# Side-chain replacements in a minibinder for a Rho-binding antiterminator

The target is a Rho-binding antiterminator from Hymenobacteraceae: MSKAYKPIDPAFHSELEQLVAKRVGARLQFFTDIHEFITRFGTLKELVTRGEEEYLILSTGEEIRLDRIVRIDDKPAPGYDEEYFKCDIGR

The starting design is an 86-residue minibinder: SEHNARNLAEFDDYSPDERRQFFGMLLRMYKDILSDPDYTEEQKEDFYQFIRRYGHELRRKAEENAHLLSSQDFREFMEMLEAIMN

Computed backbone of the complex, before any changes:
């Protein structure tokens, strides 16, 4: 079973809505449900709710649960500040 | 297209797989613009302006990294550039 969903920060959610509305292409970093760290280029297509969980859908059809997003281009998600990425995770 | 321009500016720091994904993303976006009715004219023009502005750099990067693409993908990418820039 994957980790229980934690609703994301409302300000970050609003940013995702804006990016999806513009159909931006972005470099995304996120964890899979088996805690694998992934870097992916993709066009942000849609936000969908499945039960209590919310997902970002890429134009490729790939689905990313919002609470697993680590970074979008140069902007870290809440809890993953830029100092963390500059020092420890340079994927 | 601020995001596309930033990604192009950082391109030389990407792994080969990330470079391939970047080209693939742009080509898919073009194909979607041609076929998906949900694209607005503003979104289409934003993409076209990116290609027109950075087309020569995109061509050079694709030629320098042609070994990362299938022959068909490379041809389609180059045809995309010609169609938009001319």
């Amino acid at each position: 079973m994957s980790k229980a969903y934690k609703p994301i920060d409302p300000a970050f959610h609003s940013e995702l809505e804006q990016l999806v509305a513009k159909r931006v292409g972005a470099r995304l970093q996120f964890f899979t449900d088996i805690h694998e760290f992934i870097t992916r280029f993709g066009t942000l297509k849609e936000l969908v709710t499945r039960g209590e969980e919310e997902y970002l859908i890429l134009s490729t059809g790939e689905e990313i649960r919002l609470d697993r997003i680590v970074r979008i281009d140069d902007k870290p998600a809440p809890g993953y500040d830029e100092e963390y990425f500059k020092c420890d995770i340079g994927r | 297209s601020e995001h596309n321009a930033r990604n192009l500016a950082e391109f030389d720091d990407y792994s080969p797989d990330e470079r391939r994904q970047f080209f693939g993303m742009l080509l898919r976006m073009y194909k979607d613009i041609l076929s998906d009715p949900d694209y607005t004219e503003e979104q289409k023009e934003d993409f076209y302006q990116f290609i027109r502005r950075y087309g020569h750099e995109l061509r050079r990067k694709a030629e320098e990294n042609a070994h990362l693409l299938s022959s068909q993908d490379f041809r389609e990418f180059m045809e995309m550039l010609e169609a938009i820039m001319n």

The site on the target is built around strand residues Gly25 to Arg27 and Thr39 to Thr43. Around them lie Leu19, Ala21 and Lys22 in a helix, and Arg23, Val24, Ser59, Thr60, Asp73 and Asp74 in loops. Every structure and outcome here is a computed prediction, untested by experiment.

Each variant makes one replacement in the running best, which is initially the starting design.

## Tyr39 to Phe

This replacement removes the hydroxyl from a binder loop residue. Its original contacts are unknown, because the starting design cannot be placed reliably on the target. The variant is predicted to bind more loosely than the running best and is set aside. Its placement is also uncertain, so no contact explains the loss.

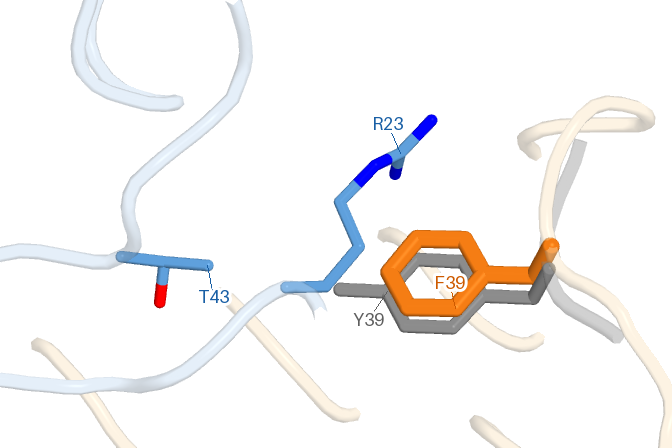
Binder Tyr39 (gray) to Phe (orange), with target Arg23 and Thr43 in blue. The close-ups each come from a single predicted structure, whose polar contacts are dashed; some don't hold up in repeat predictions, and the text doesn't count them.

## Gln21 to Asn

Gln21, in the binder's second helix, has no established partners at this stage. Asn keeps its amide on a chain one methylene shorter. The predicted verdict is reduced binding, and Gln stays. The variant finds no dependable docking position, so lost reach is only a possible cause.

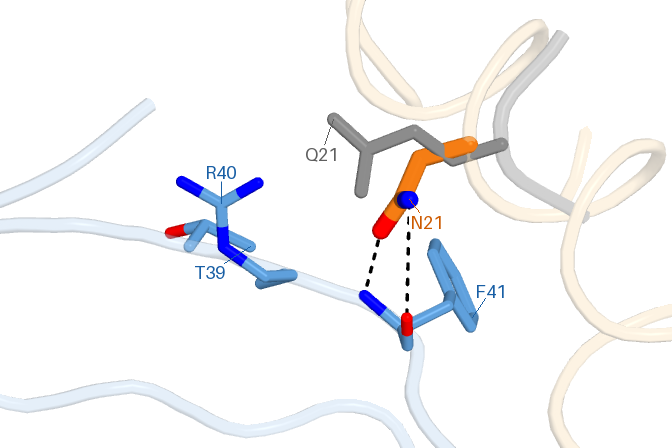
Binder Gln21 to Asn, with target Thr39, Arg40 and Phe41.

## Glu18 to Phe

An aromatic ring replaces an acid in the binder's second helix, where contacts are still undefined. With this change, predicted affinity holds about steady. Phe18 lies against target Thr39, Phe41 and Gly90, which suggests that there is room for a ring but little to gain from one. Glu18 is retained.

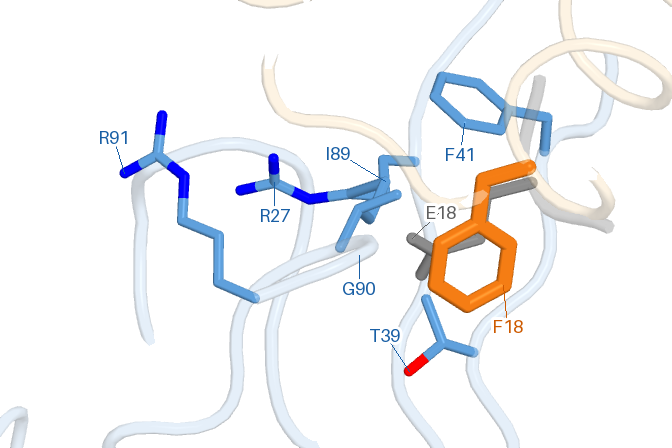
Binder Glu18 to Phe, with target residues including Arg27, Thr39, Phe41 and Gly90.

## Ala9 to Lys

Ala9 sits in the binder's first helix, with no known target partner. If the binder takes on Lys here, its engagement with the target is expected to be enhanced, and this variant becomes the running best.

The complex now has a well-defined arrangement, yet Lys9 makes no lasting contact with the target. The benefit may be indirect, perhaps through the acidic binder's overall charge or interactions within its own helix.

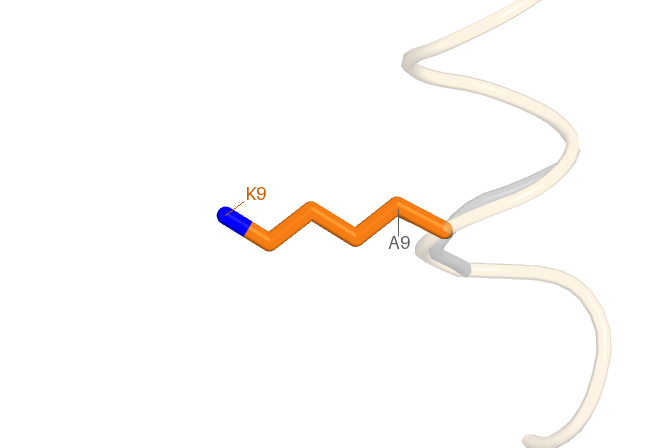
Binder Ala9 to Lys, with no target residue near enough to be drawn.

## Glu18 to Asp

In the new running best, binder Glu18 forms a salt bridge with target Arg27 and rests against Thr39 and Phe41. Asp keeps the charge but shortens the chain. The variant is predicted to be a looser binder and is dropped.

Its position on the target becomes uncertain. Asp may be too short to reach Arg27 while covering the neighboring strand, and it is also less favorable in a helix.

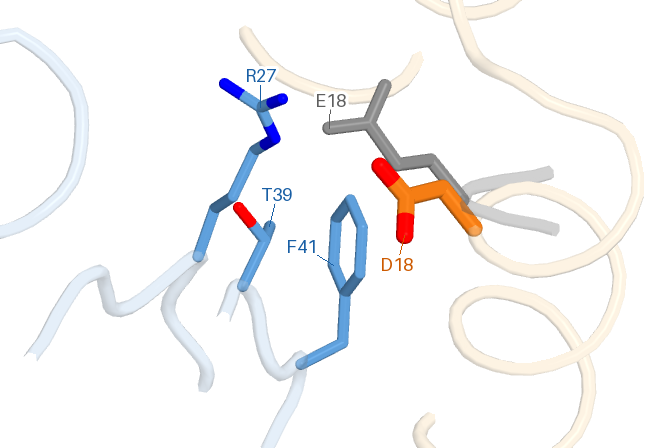
Binder Glu18 to Asp, with target Arg27, Thr39 and Phe41.

## Gln21 to His

Binder Gln21 lies against target Arg40 and Phe41 and hydrogen-bonds to the Phe41 backbone. His puts a polar ring in place of its amide. The computed verdict is greatly reduced binding, so Gln remains. The variant has no reliable placement, plausibly because a rigid imidazole cannot meet the backbone at the distance and angle available to glutamine.

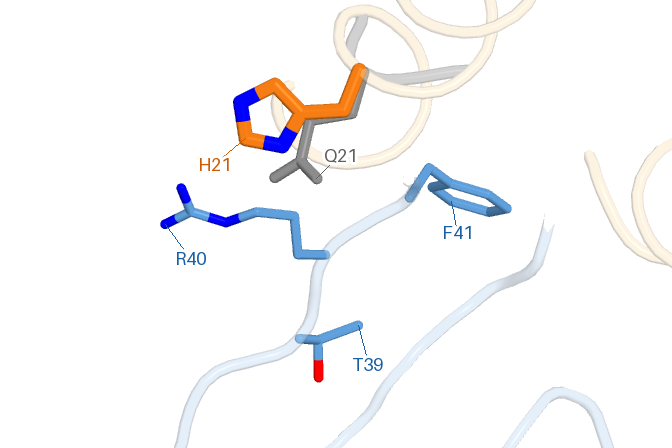
Binder Gln21 to His, with target Thr39, Arg40 and Phe41.

## Glu18 to Lys

Lys reverses the charge of binder Glu18, the partner of target Arg27. Modified in this way, the binder falls in predicted affinity, and the replacement is discarded. The docking is again unresolved. A likely reason is that Lys gives up the salt bridge and brings a positive charge toward the arginine.

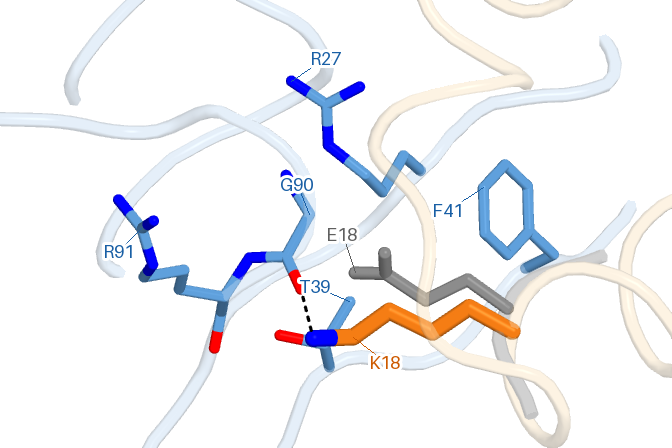
Binder Glu18 to Lys, with target residues including Arg27, Thr39 and Phe41.

## Asn4 to Leu

Asn4, in the binder's first helix, only grazes target Gly25. With Leu in its place, engagement is predicted to be enhanced, and Leu4 joins Lys9 in the running best.

Leu4 settles against Gly25. Glycine has no side chain to cover its backbone, and a nonpolar group probably fits that exposed surface better than a small amide does. Leucine's greater helix propensity may also help.

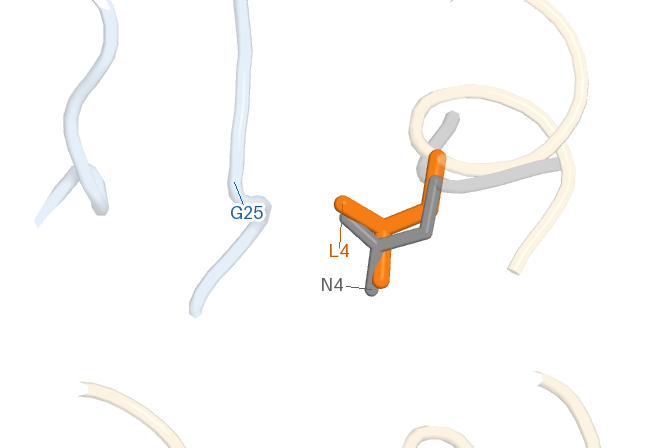
Binder Asn4 to Leu, with target Gly25.

## Phe22 to Met

Phe22, in the binder's second helix, contacts target Phe41. Met exchanges its ring for a flexible nonpolar chain. Predicted binding is on par with the running best, which keeps Phe. Met22 also meets Phe41, suggesting that this position needs hydrophobic surface more than aromaticity.

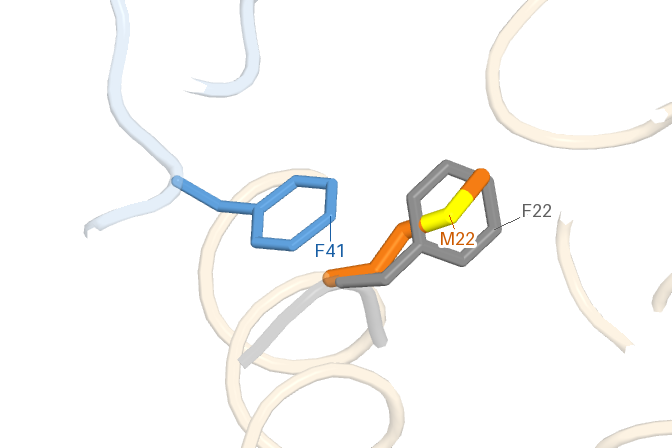
Binder Phe22 to Met, with target Phe41.

## Asp38 to Glu

Binder loop residue Asp38 makes marginal contact with target Arg23, and Glu extends its acid by one methylene. The modelled verdict is essentially unchanged binding, so Asp stays. Glu38 does form a salt bridge with Arg23, but the cost of desolvating and ordering flexible charged side chains may cancel the attraction.

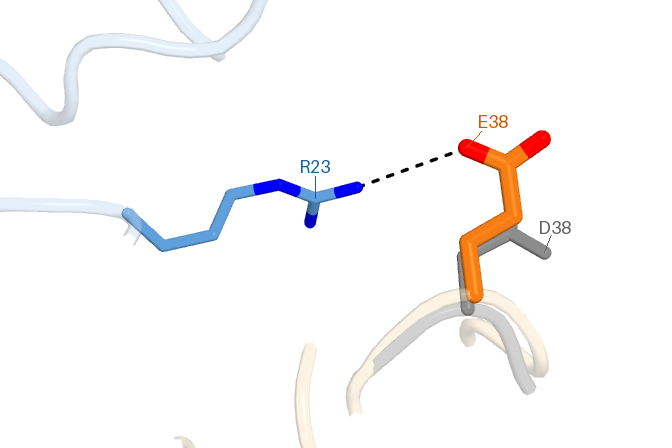
Binder Asp38 to Glu, with target Arg23.

## Asn7 to Gln

Asn7, in the binder's first helix, leans on target Phe41. When it is lengthened to Gln, predicted affinity rises sharply. Gln7 is carried forward with Leu4 and Lys9.

Gln7 keeps the Phe41 contact and adds hydrogen bonds to the target's Gly25 backbone and Asp73. The extra methylene appears to bring the amide within reach of these partners. Elsewhere, binder Gln43 loses contact with target Lys22, apparently an affordable loss.

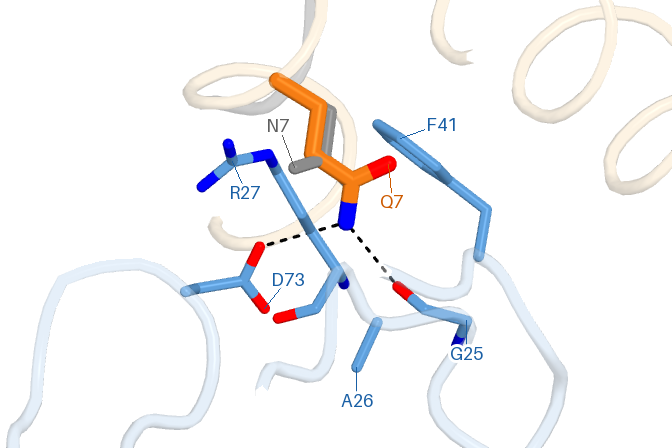
Binder Asn7 to Gln, with target Gly25, Ala26, Arg27, Phe41 and Asp73.

## Gln21 to Tyr

Binder Gln21 now hydrogen-bonds to the target backbone at Thr39 and Phe41 while lying against Arg40 and Phe41. If the binder takes on Tyr here, engagement is expected to be severely impaired, and the variant is rejected.

Tyr21 still touches Phe41, but the backbone bonds and the Arg40 contact are gone. Together with the Asn and His variants, this suggests that the strand needs an amide presented at glutamine's length.

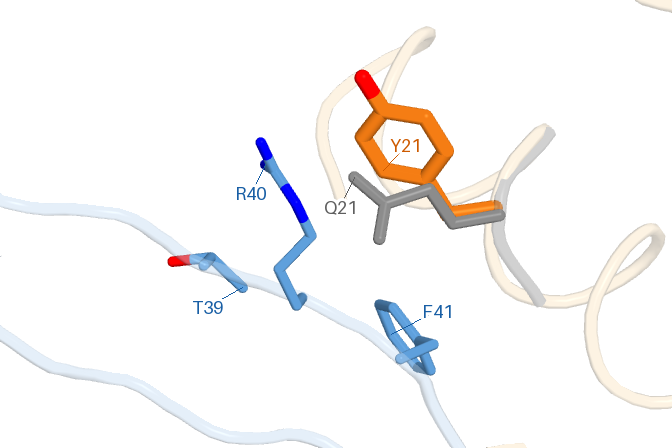
Binder Gln21 to Tyr, with target Thr39, Arg40 and Phe41.

## Arg6 to Glu

Arg6, in the binder's first helix, sits against target Asp74 in a salt bridge. Glu reverses its charge. The variant is predicted to bind about as well as the running best, which retains Arg6.

Glu6 places a like charge near Asp74, while binder Gln43 regains contact with target Lys22. The original bridge may contribute little, or the recovered contact may offset its loss.

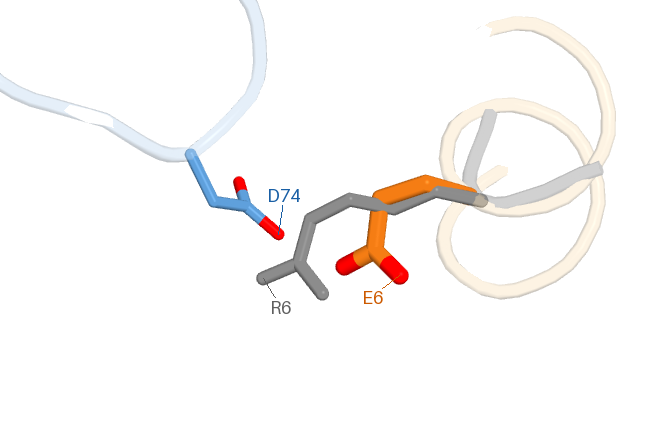
Binder Arg6 to Glu, with target Asp74.

## Glu18 to Arg

Binder Glu18 still pairs with target Arg27 and covers Thr39 and Phe41. Arg substitutes a bulky cation. The predicted verdict is much weaker binding, and Glu is kept.

No trustworthy placement emerges. Repulsion from Arg27 would account for both Arg and Lys, and is compatible with the tolerance for uncharged Phe, although Phe was tried in the poorly docked starting design.

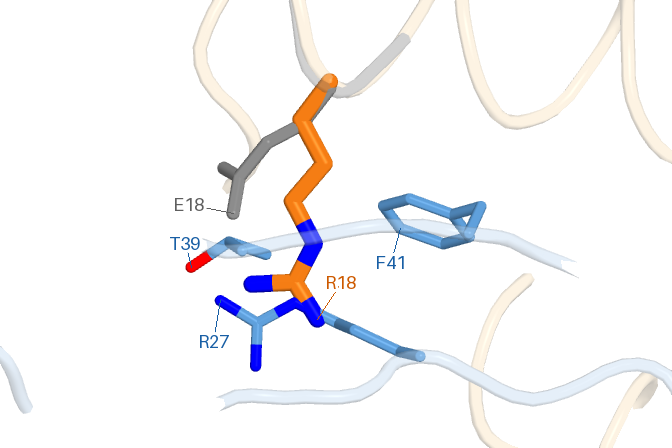
Binder Glu18 to Arg, laid onto the earlier design's pose, with target Arg27, Thr39 and Phe41.

## Arg28 to Tyr

Arg28, in the binder's second helix, hydrogen-bonds to the backbone of target Ser59 and touches Thr60. On replacement with Tyr, computed affinity falls, so Arg stays.

Tyr28 rests on Ser59 without the hydrogen bond or the Thr60 contact, and binder His3 no longer nestles against target Asp73. Arginine's long, flexible donor probably reaches this loop's backbone more readily than a stiff phenol can.

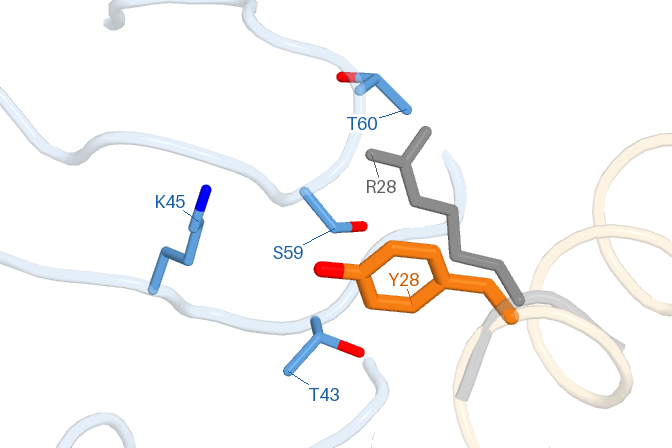
Binder Arg28 to Tyr, with target Thr43, Lys45, Ser59 and Thr60.

## Met25 to His

Met25, in the binder's second helix, spreads over target Gly25, Phe41 and Gly42. With His in its place, engagement is predicted to be impaired, and Met is retained.

His25 touches the same residues, but binder Leu4 loses target Gly25 and binder Arg28 loses target Thr60. A rigid polar ring may fit this glycine-rich patch less closely than a pliable nonpolar chain, shifting the surrounding interface.

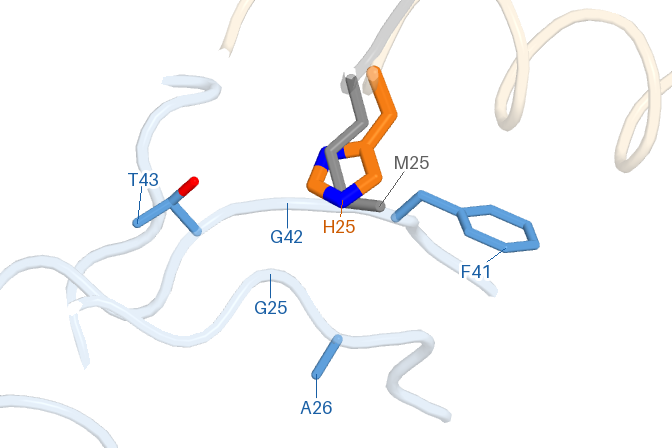
Binder Met25 to His, with target Gly25, Ala26, Phe41, Gly42 and Thr43.

## The design with Leu4, Gln7 and Lys9

The overall best combines Ala9 to Lys, Asn4 to Leu and Asn7 to Gln. It has a confidently modelled interface and is predicted to bind far better than the starting design.

Its sequence is: SEHLARQLKEFDDYSPDERRQFFGMLLRMYKDILSDPDYTEEQKEDFYQFIRRYGHELRRKAEENAHLLSSQDFREFMEMLEAIMN

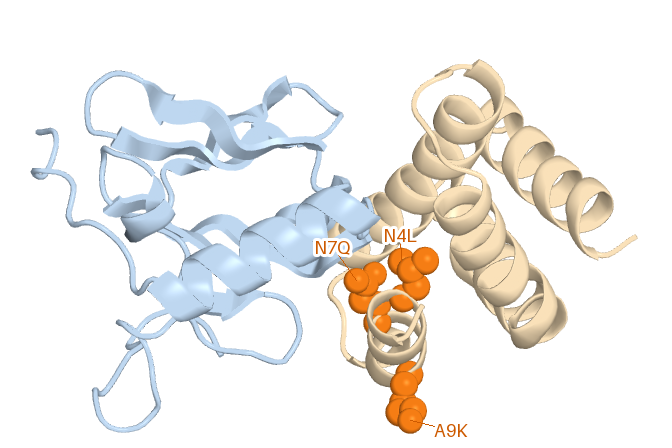
The whole final complex, with the target pale blue, the binder pale orange and the side chains that differ from the start as orange spheres.

## What this target wants from a binder

The predictions favor a binder that surrounds target Phe41 and covers the nearby glycines with nonpolar side chains. Binder Leu4 and Met25 suit the glycine surface, while either Phe or Met serves at position 22. Binder Tyr14 and Met29 also meet this patch, though neither was varied.

They also favor polar side chains long enough to hydrogen-bond to the target's backbone: binder Gln7 to Gly25, Gln21 to Thr39 and Phe41, and Arg28 to Ser59. Gln7 additionally reaches target Asp73. Charge appears to matter most at binder position 18, where Glu pairs with target Arg27. Salt bridges from binder positions 6 and 38 make little net difference, and Lys9 is favored without a steady contact.

The choices predicted to weaken binding are a shorter side chain at binder position 7, 18 or 21, a positive charge at 18, and the rings tried at 21, 25 and 28. Tyr is also preferred over Phe at binder position 39, although that comparison comes from designs with uncertain docking.